# Designing a minibinder against an HTH hxlR-type protein

The target was an HTH hxlR-type domain-containing protein from Actinomycetes.

Target sequence: MSGTVGSRSGTIRYVTSDQGFLADCRARLAFDLLAHTWNAVVLWALREGPVRHGELRGRIGGISQKVLTETLRRLEFNGLVDRRAHGGAPPRVEYELTPLGRTLLPAIDAVGAWAFEHGDDVLAAQDRHGHPRGHAATDGSAGAPSPDRPGGRG

Starting minibinder: MSLREEYRELIKKARKSPKFTPIEKAIASFLFFIALINGDFEGIDPDDLESLERFAEKMKKKLKEQ

Folding the sequences together gives this model.
């Protein structure tokens, strides 16, 4: 009889303190920031100090000017990046991490390291869940096809 | 070969190679994580995917250099 604490009270409180906290708007914001394709990359690339847009684009390699501009705007809106415009024509513009933005660097590193170390386990699990228990060929039809909306938005 | 498998192999090689800076290794690892949670890159905007492909090409070039 070891280790099983049968607590079945979970009607409206399915999530307890820690798990409910992670679903809180604060925790969700952090995960949303990390889940965006280029947010973490741009934050990491700024870790060494202020960088001009063109140099930052070169450091990341492959990112388009449009995507980098949109990403920087989003990060600035969220208080993670400051845009510095030095006077002149044309103005010299640099981007740098705010103190708040810098606090995310350890988390970004941890998530990246985790993905490198354990990504294969995630992929294997995804592959298993794509095939129902040994009936792989018997149904013959793809699961739910994409329920597309072919322009019904009036 | 899927873009997921190709990118994973590039990250494995880059992580062990002295040709890549720590920031490049971190960027590659994080982009791989994003691909994992978006289901083999299917949920990624076309512009982001194009950028990922260009990044992968740069990594391939660095791995082939002497």

All structures and binding outcomes here are computational predictions, and none came from an assay.

Candidate 1. With Arg4Lys/Ile23Leu, predicted binding improved, and this became the running best. The starting design could not be placed reliably on the target. Now Lys4, in the binder's first helix, lay against target Leu123 and hydrogen-bonded to Gln126, while Leu23, in the second helix, met target Ala45 and Arg59. Both mutations were carried forward, though neither could be credited alone.

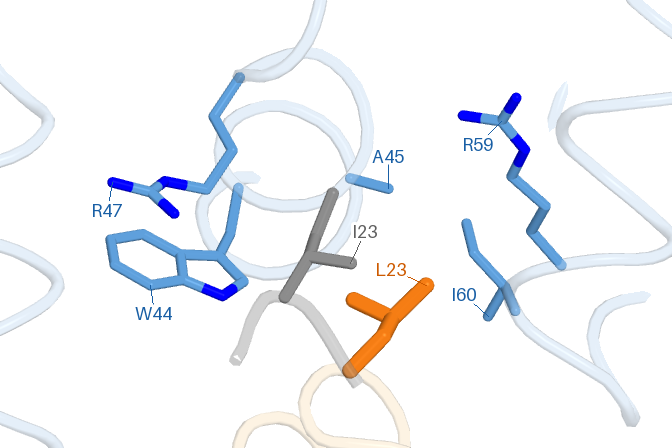
Ile23Leu near target Trp44, Ala45, Arg59 and Ile60, with the old side chain gray, the new one orange and target residues blue. Each close-up shows one of several predicted models, with close polar atoms joined by dashes; the text follows the consensus of the predictions, so the two can differ.

Candidate 2. Asp45Lys was evaluated next, and was predicted to bind more weakly than the running best. Asp45, in a binder loop, had no consistent contact with the target. Lysine put a positive charge near target Arg74, and that repulsion may have outweighed new contacts made by binder Leu31 and Ile37.

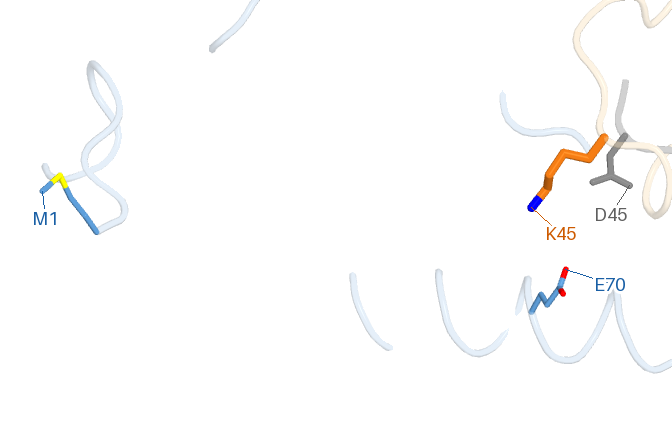
Asp45Lys with target Met1 and Glu70.

Candidate 3. Against the running best, the Ile27Met variant lost on predicted affinity. Both side chains reached from the second helix to target Val41 and Ile60, and the binder even added contacts elsewhere, so the contacts did not explain the loss. Perhaps the stiffer, branched isoleucine suited this hydrophobic spot better than flexible methionine.

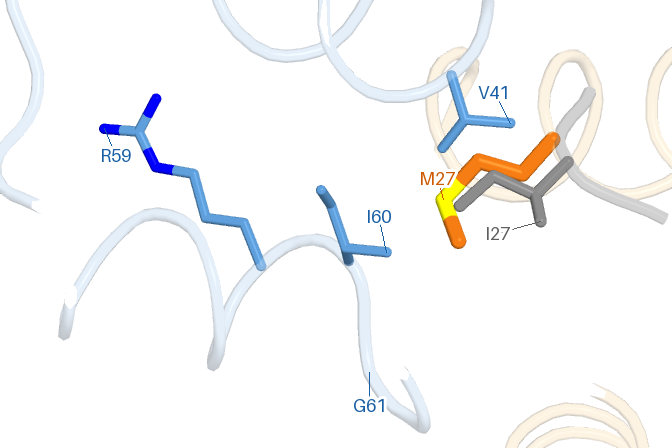
Ile27Met beside target Val41, Arg59, Ile60 and Gly61.

Candidate 4. For Arg15Met/Phe33Tyr, modelled binding deteriorated, and the binder's placement became uncertain. Arg15, in the first helix, had rested on target Phe116, and Phe33, in the second, on Val111, Trp114 and Ala115. Losing the charge or pushing a hydroxyl into that nonpolar patch could each have been responsible.

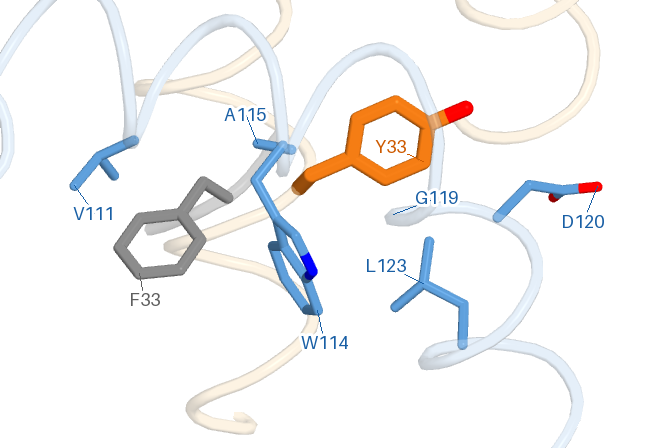
Phe33Tyr near target Val111, Trp114 and Ala115.

Candidate 5. Swapping in Leu23Val gave a weaker binder in the prediction. Leucine had touched target Ala45 and Arg59, whereas valine touched only Trp44. Valine is shorter and less comfortable in a helix, and it probably could not span the same surface.

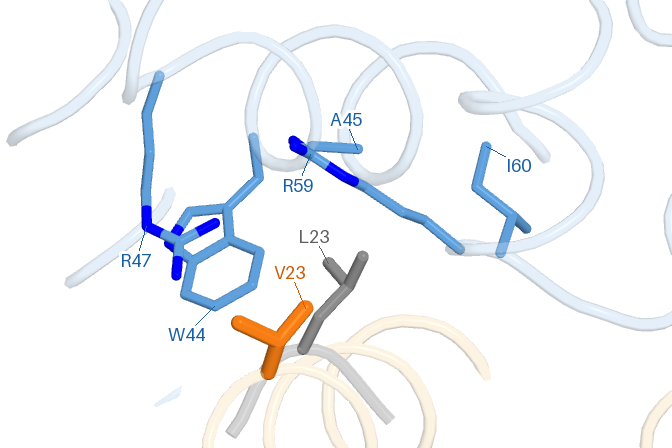
Leu23Val among target Trp44, Ala45, Arg59 and Ile60.

Candidate 6. With Phe41Val, predicted binding weakened. Phe41, in a binder loop, had only grazed target Thr37, yet the variant had no dependable position on the target. So small a contact hardly explained this, and the ring may instead have been supporting the binder's own fold.

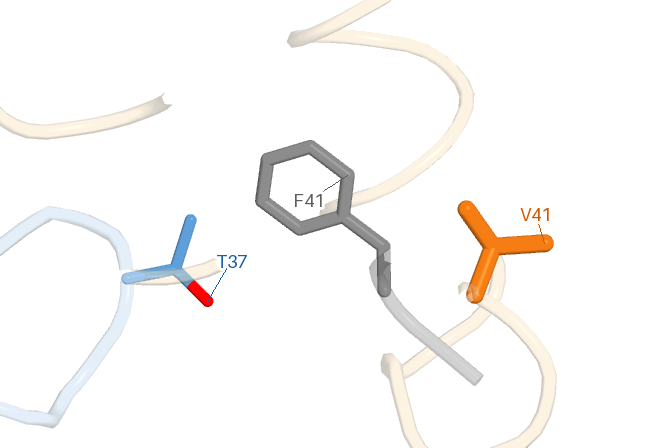
Phe41Val with target Thr37.

Candidate 7. The Leu36Met/Glu42Gln variant was expected to bind more weakly than the running best. Leu36, in the second helix, had nestled against target Gly119, Val122 and Leu123, while Glu42, in a loop, had no lasting target contact. The variant could not be placed with confidence. Disturbed packing at position 36 was the more obvious suspect, but the mutations were never separated.

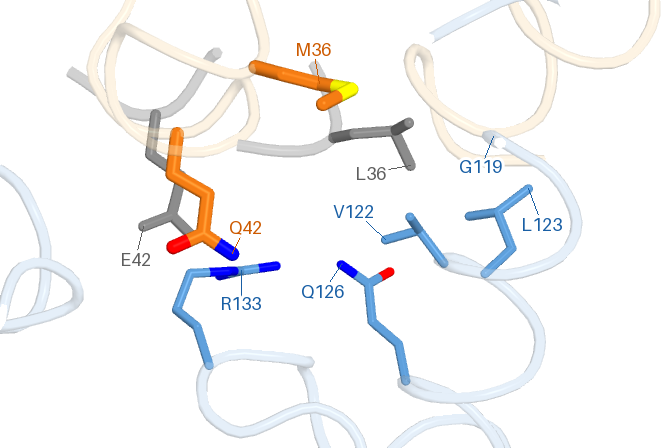
Leu36Met/Glu42Gln laid onto the earlier design's pose, with target Gly119, Val122, Leu123, Gln126 and Arg133.

Candidate 8. Against the running best, Ile11Gln won on predicted affinity and was carried forward. Glutamine kept this first-helix position in contact with target Phe116. Binder Lys12 gained a salt bridge to target Asp120, binder Leu31 reached Trp38, and binder Phe32 reached Ala115. A long side chain with a polar tip may have let the helices settle more favorably while still covering the aromatic ring.

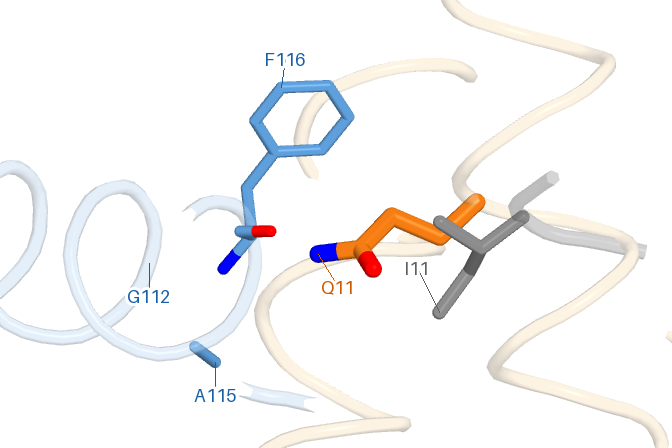
Ile11Gln beside target Gly112, Ala115 and Phe116.

Candidate 9. For Arg15Ile/Leu23Tyr, computed binding deteriorated sharply. Ile15 still touched target Phe116, as arginine had. Tyr23 kept leucine's contacts with target Trp44, Ala45 and Arg59, added Glu48, and hydrogen-bonded to Glu48 and Arg59. The interface looked richer, so its contacts did not account for the result. Tyrosine's bulk or the loss of arginine could have been the cause.

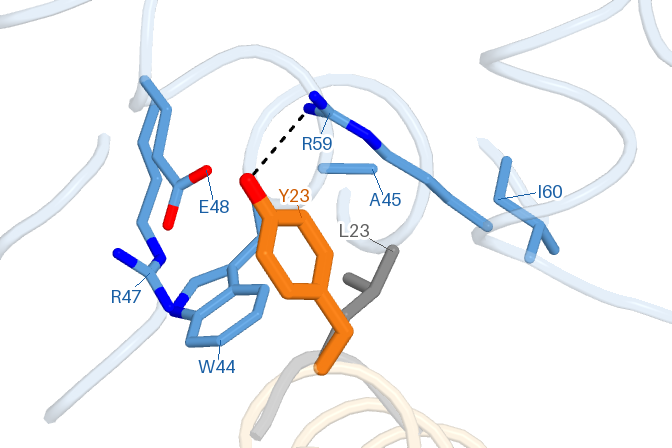
Leu23Tyr among target Trp44, Ala45, Glu48 and Arg59.

Candidate 10. Swapping in Ser29Asp left predicted binding about level with the running best, and the mutation was not kept. Both residues sat in the second helix against target Gly112, and binder Leu23 picked up a contact with target Ile60. The added charge found no partner and appeared to be merely tolerated.

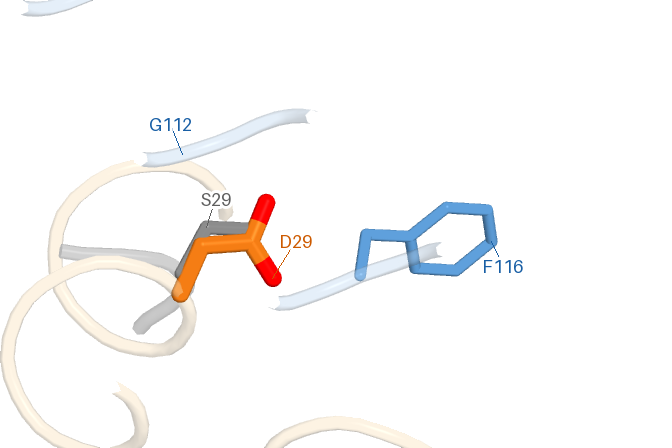
Ser29Asp near target Gly112 and Phe116.

Candidate 11. With Ser51Asp, modelled binding held roughly steady. Ser51, in the third helix, had touched target Trp38 and Ile63 and hydrogen-bonded to the backbone of Ser64. Aspartate preserved all that, added contact with Ser64 and Val67, and made a further hydrogen bond to Ser64. The cost of drawing a charged group out of water may have cancelled those gains. Serine stayed.

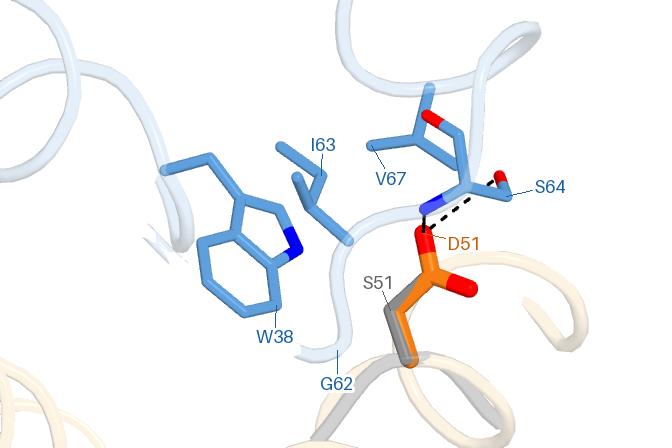
Ser51Asp with target Trp38, Ile63, Ser64 and Val67.

Candidate 12. Phe30Leu was predicted to bind more strongly, and it became the running best. From the middle of the second helix, phenylalanine had contacted target Val41, Trp44, Ile108 and Gly112. Leucine kept Val41 and Ile108, gave up the other two and reached Ala40. The smaller side chain likely fitted this hydrophobic hollow better than a rigid ring.

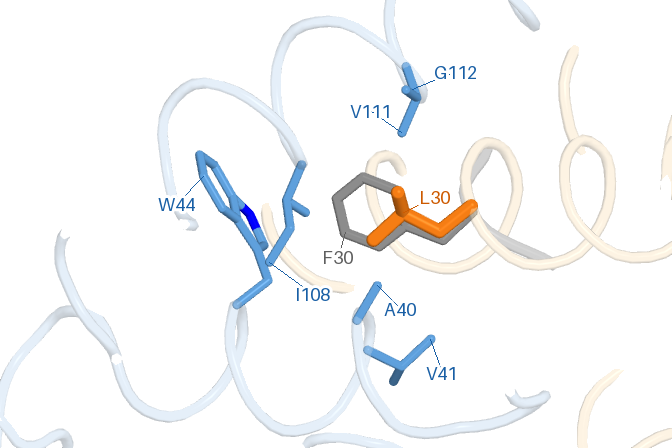
Phe30Leu among target Ala40, Val41, Trp44, Ile108 and Gly112.

Candidate 13. Against the running best, Gln11Val lost heavily on predicted affinity. Valine no longer held contact with target Phe116. Binder Phe32 also left target Ala115, and the backbone of binder Leu36 lost a hydrogen bond to Gln126, although other contacts formed along the second helix. Since both isoleucine and glutamine had reached Phe116, valine was probably too short.

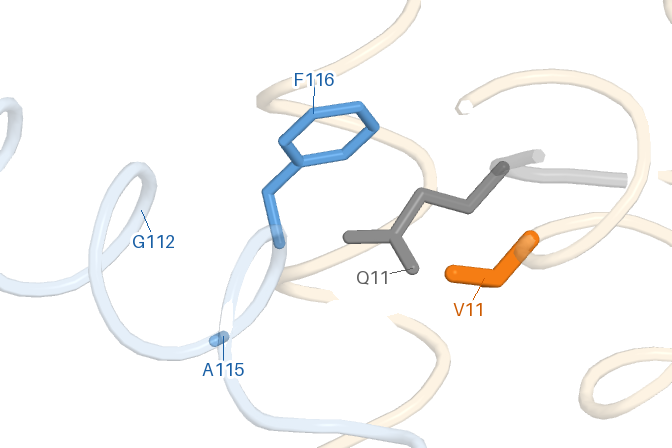
Gln11Val near target Gly112, Ala115 and Phe116.

Candidate 14. For Ala26Met, predicted binding improved over the running best, and the mutation was kept. Alanine, in the second helix, already touched target Trp44, but methionine could plausibly cover more of that broad ring, which position 30 had stopped touching in candidate 12. Binder Leu23 also gained contact with target Ile60, while binder Leu31 lost Val41.

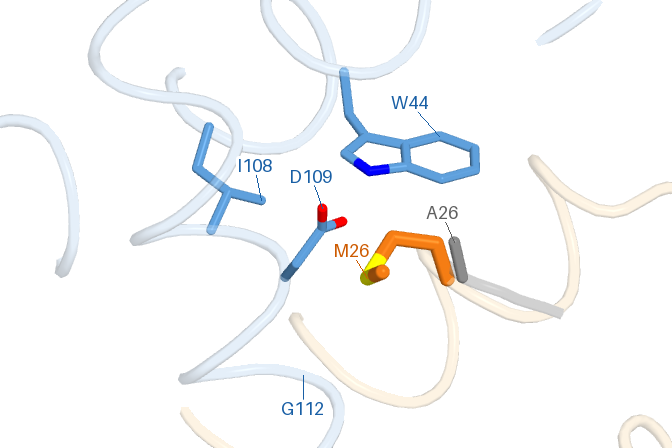
Ala26Met beside target Trp44, Ile108, Asp109 and Gly112.

Candidate 15. Swapping in Leu52Met produced a stronger predicted binder and a new running best. This third-helix position had touched target Thr37 and Trp38, and methionine kept only Thr37. However, binder Asp48 gained contact with Thr37 and a backbone hydrogen bond to Trp38, and binder Leu31 recovered Val41. Binder Arg8 lost its hydrogen bonds to the backbone of target Ala115 and Phe116, along with its Gly119 contact. The benefit may have come from a small reseating of the binder.

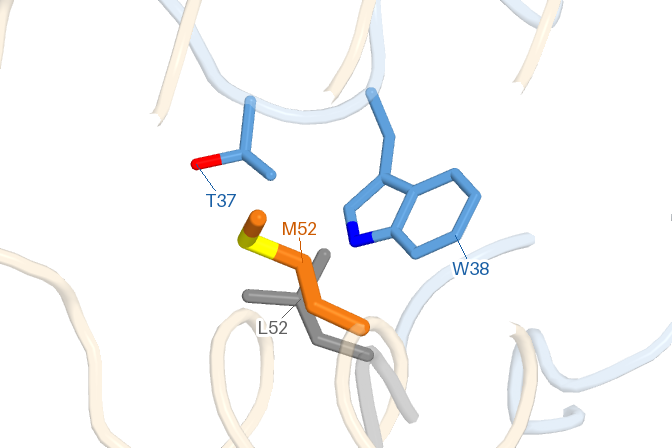
Leu52Met with target Thr37 and Trp38.

Candidate 16. With Met1Pro, predicted binding weakened greatly. Met1, at the binder's N-terminus, had no regular contact with the target, yet the proline variant could not be positioned reliably. The contacts offered no explanation.

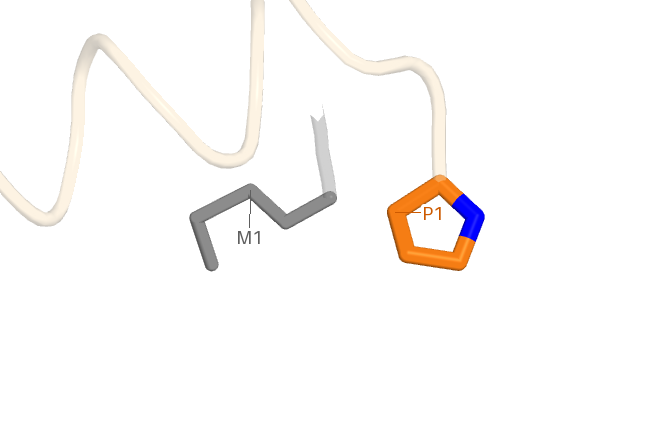
Met1Pro laid onto the earlier design's pose, with no target residue close enough to be drawn.

Candidate 17. Glu24Asp/Phe32Asn was expected to bind far more weakly than the running best. In the second helix, Glu24 had brushed target Arg59, and Phe32 had covered Ala115 and Gly119. Neither replacement held a contact, and the binder shifted. The salt bridge from binder Lys12 to target Asp120 was lost, as were links to target Ala35 and Gln126. Removing a large nonpolar face was the likelier cause, though both new residues also favor helices less.

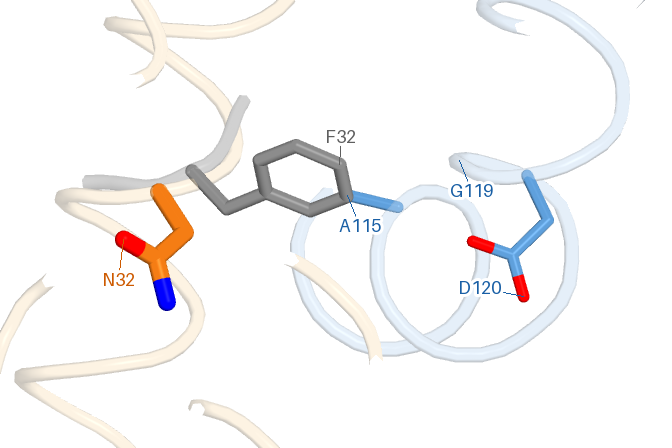
Phe32Asn near target Ala115, Gly119 and Asp120.

Candidate 18. Against the running best, Met1Pro/Ser29Asp lost badly on computed affinity. Position 1 still made no steady contact, and Asp29 lacked serine's contact with target Gly112. The binder moved, giving up contacts with target Val41, Ala35 and Thr37. Met1Pro had been very damaging alone and Ser29Asp about neutral in an earlier design, which pointed toward the proline without clearing the aspartate.

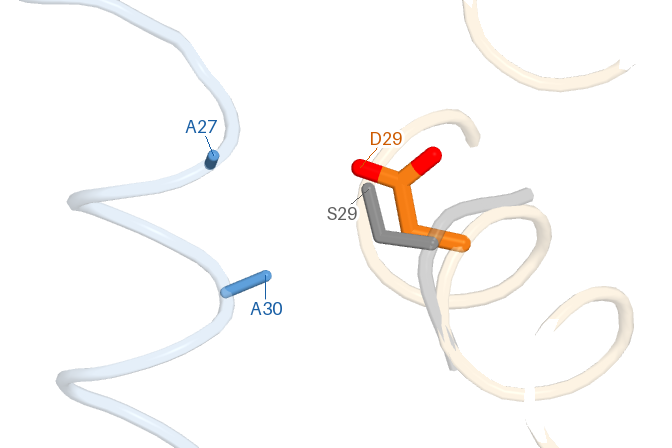
Ser29Asp with the old binder laid onto the new pose, near target Ala27 and Ala30.

Candidate 19. For Met26Ala, predicted binding deteriorated steeply. Methionine had lain against target Trp44, and without it the binder's placement became uncertain. This reversal agreed with candidate 14 in favoring the longer side chain. Earlier designs had docked with alanine here, so the dependence on methionine may have grown once Met52 was present.

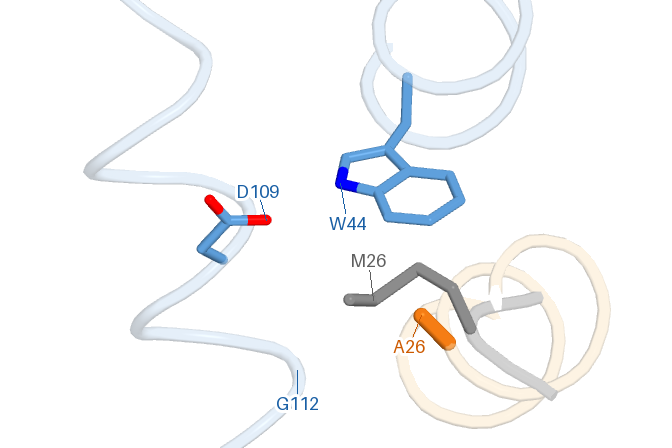
Met26Ala laid onto the earlier design's pose, with target Trp44, Asp109 and Gly112.

The best design overall was candidate 15, carrying Arg4Lys/Ile11Gln/Ile23Leu/Ala26Met/Phe30Leu/Leu52Met. It was predicted to bind far better than the start, with a confidently modelled interface.

Final minibinder: MSLKEEYRELQKKARKSPKFTPLEKMIASLLFFIALINGDFEGIDPDDLESMERFAEKMKKKLKEQ

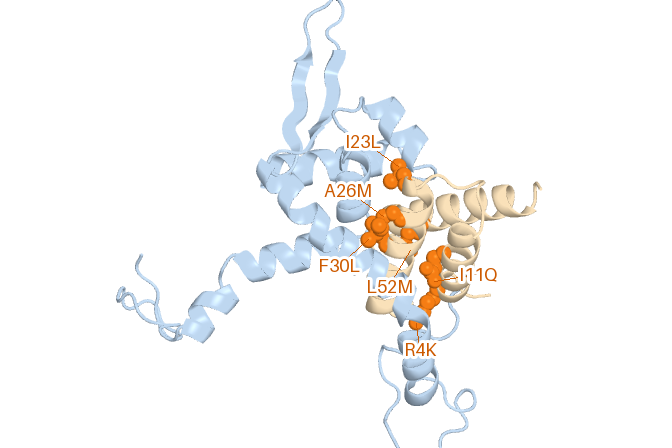
The whole final complex, with the target pale blue, the binder pale orange and the side chains that differ from the start as orange spheres.

Above all, the predictions favored a hydrophobic second helix with well-matched side chains. They preferred leucine at binder position 23 against target Trp44, Ala45, Arg59 and Ile60, methionine at 26 on Trp44, isoleucine at 27 against Val41 and Ile60, and leucine at 30 among Ala40, Val41 and Ile108. Binder Leu31, Phe32, Phe33, Ile34, Leu36 and Ile37 extended this nonpolar surface, though none was tested alone.

The flanking helices were more polar. In the first, the favored design had long side chains, with Gln11 and Arg15 on target Phe116, Arg8 and Lys12 paired with target Asp120, and Lys4 bonded to target Gln126. In the third, methionine was preferred at 52 beside target Thr37, and either serine or aspartate served at 51 near target Ser64. Binder Asp48 met target Trp38, and binder Asp47 paired with target Lys66.

The predictions argued against shortening binder residues 11, 23, 26 or 41, placing a positive charge at 45 near target Arg74, or starting the chain with proline. Replacing Arg15, Phe32, Phe33 or Leu36 also fared poorly, but only in paired mutations. Extra contacts alone were an unreliable guide, and the fit of each side chain appeared to matter more.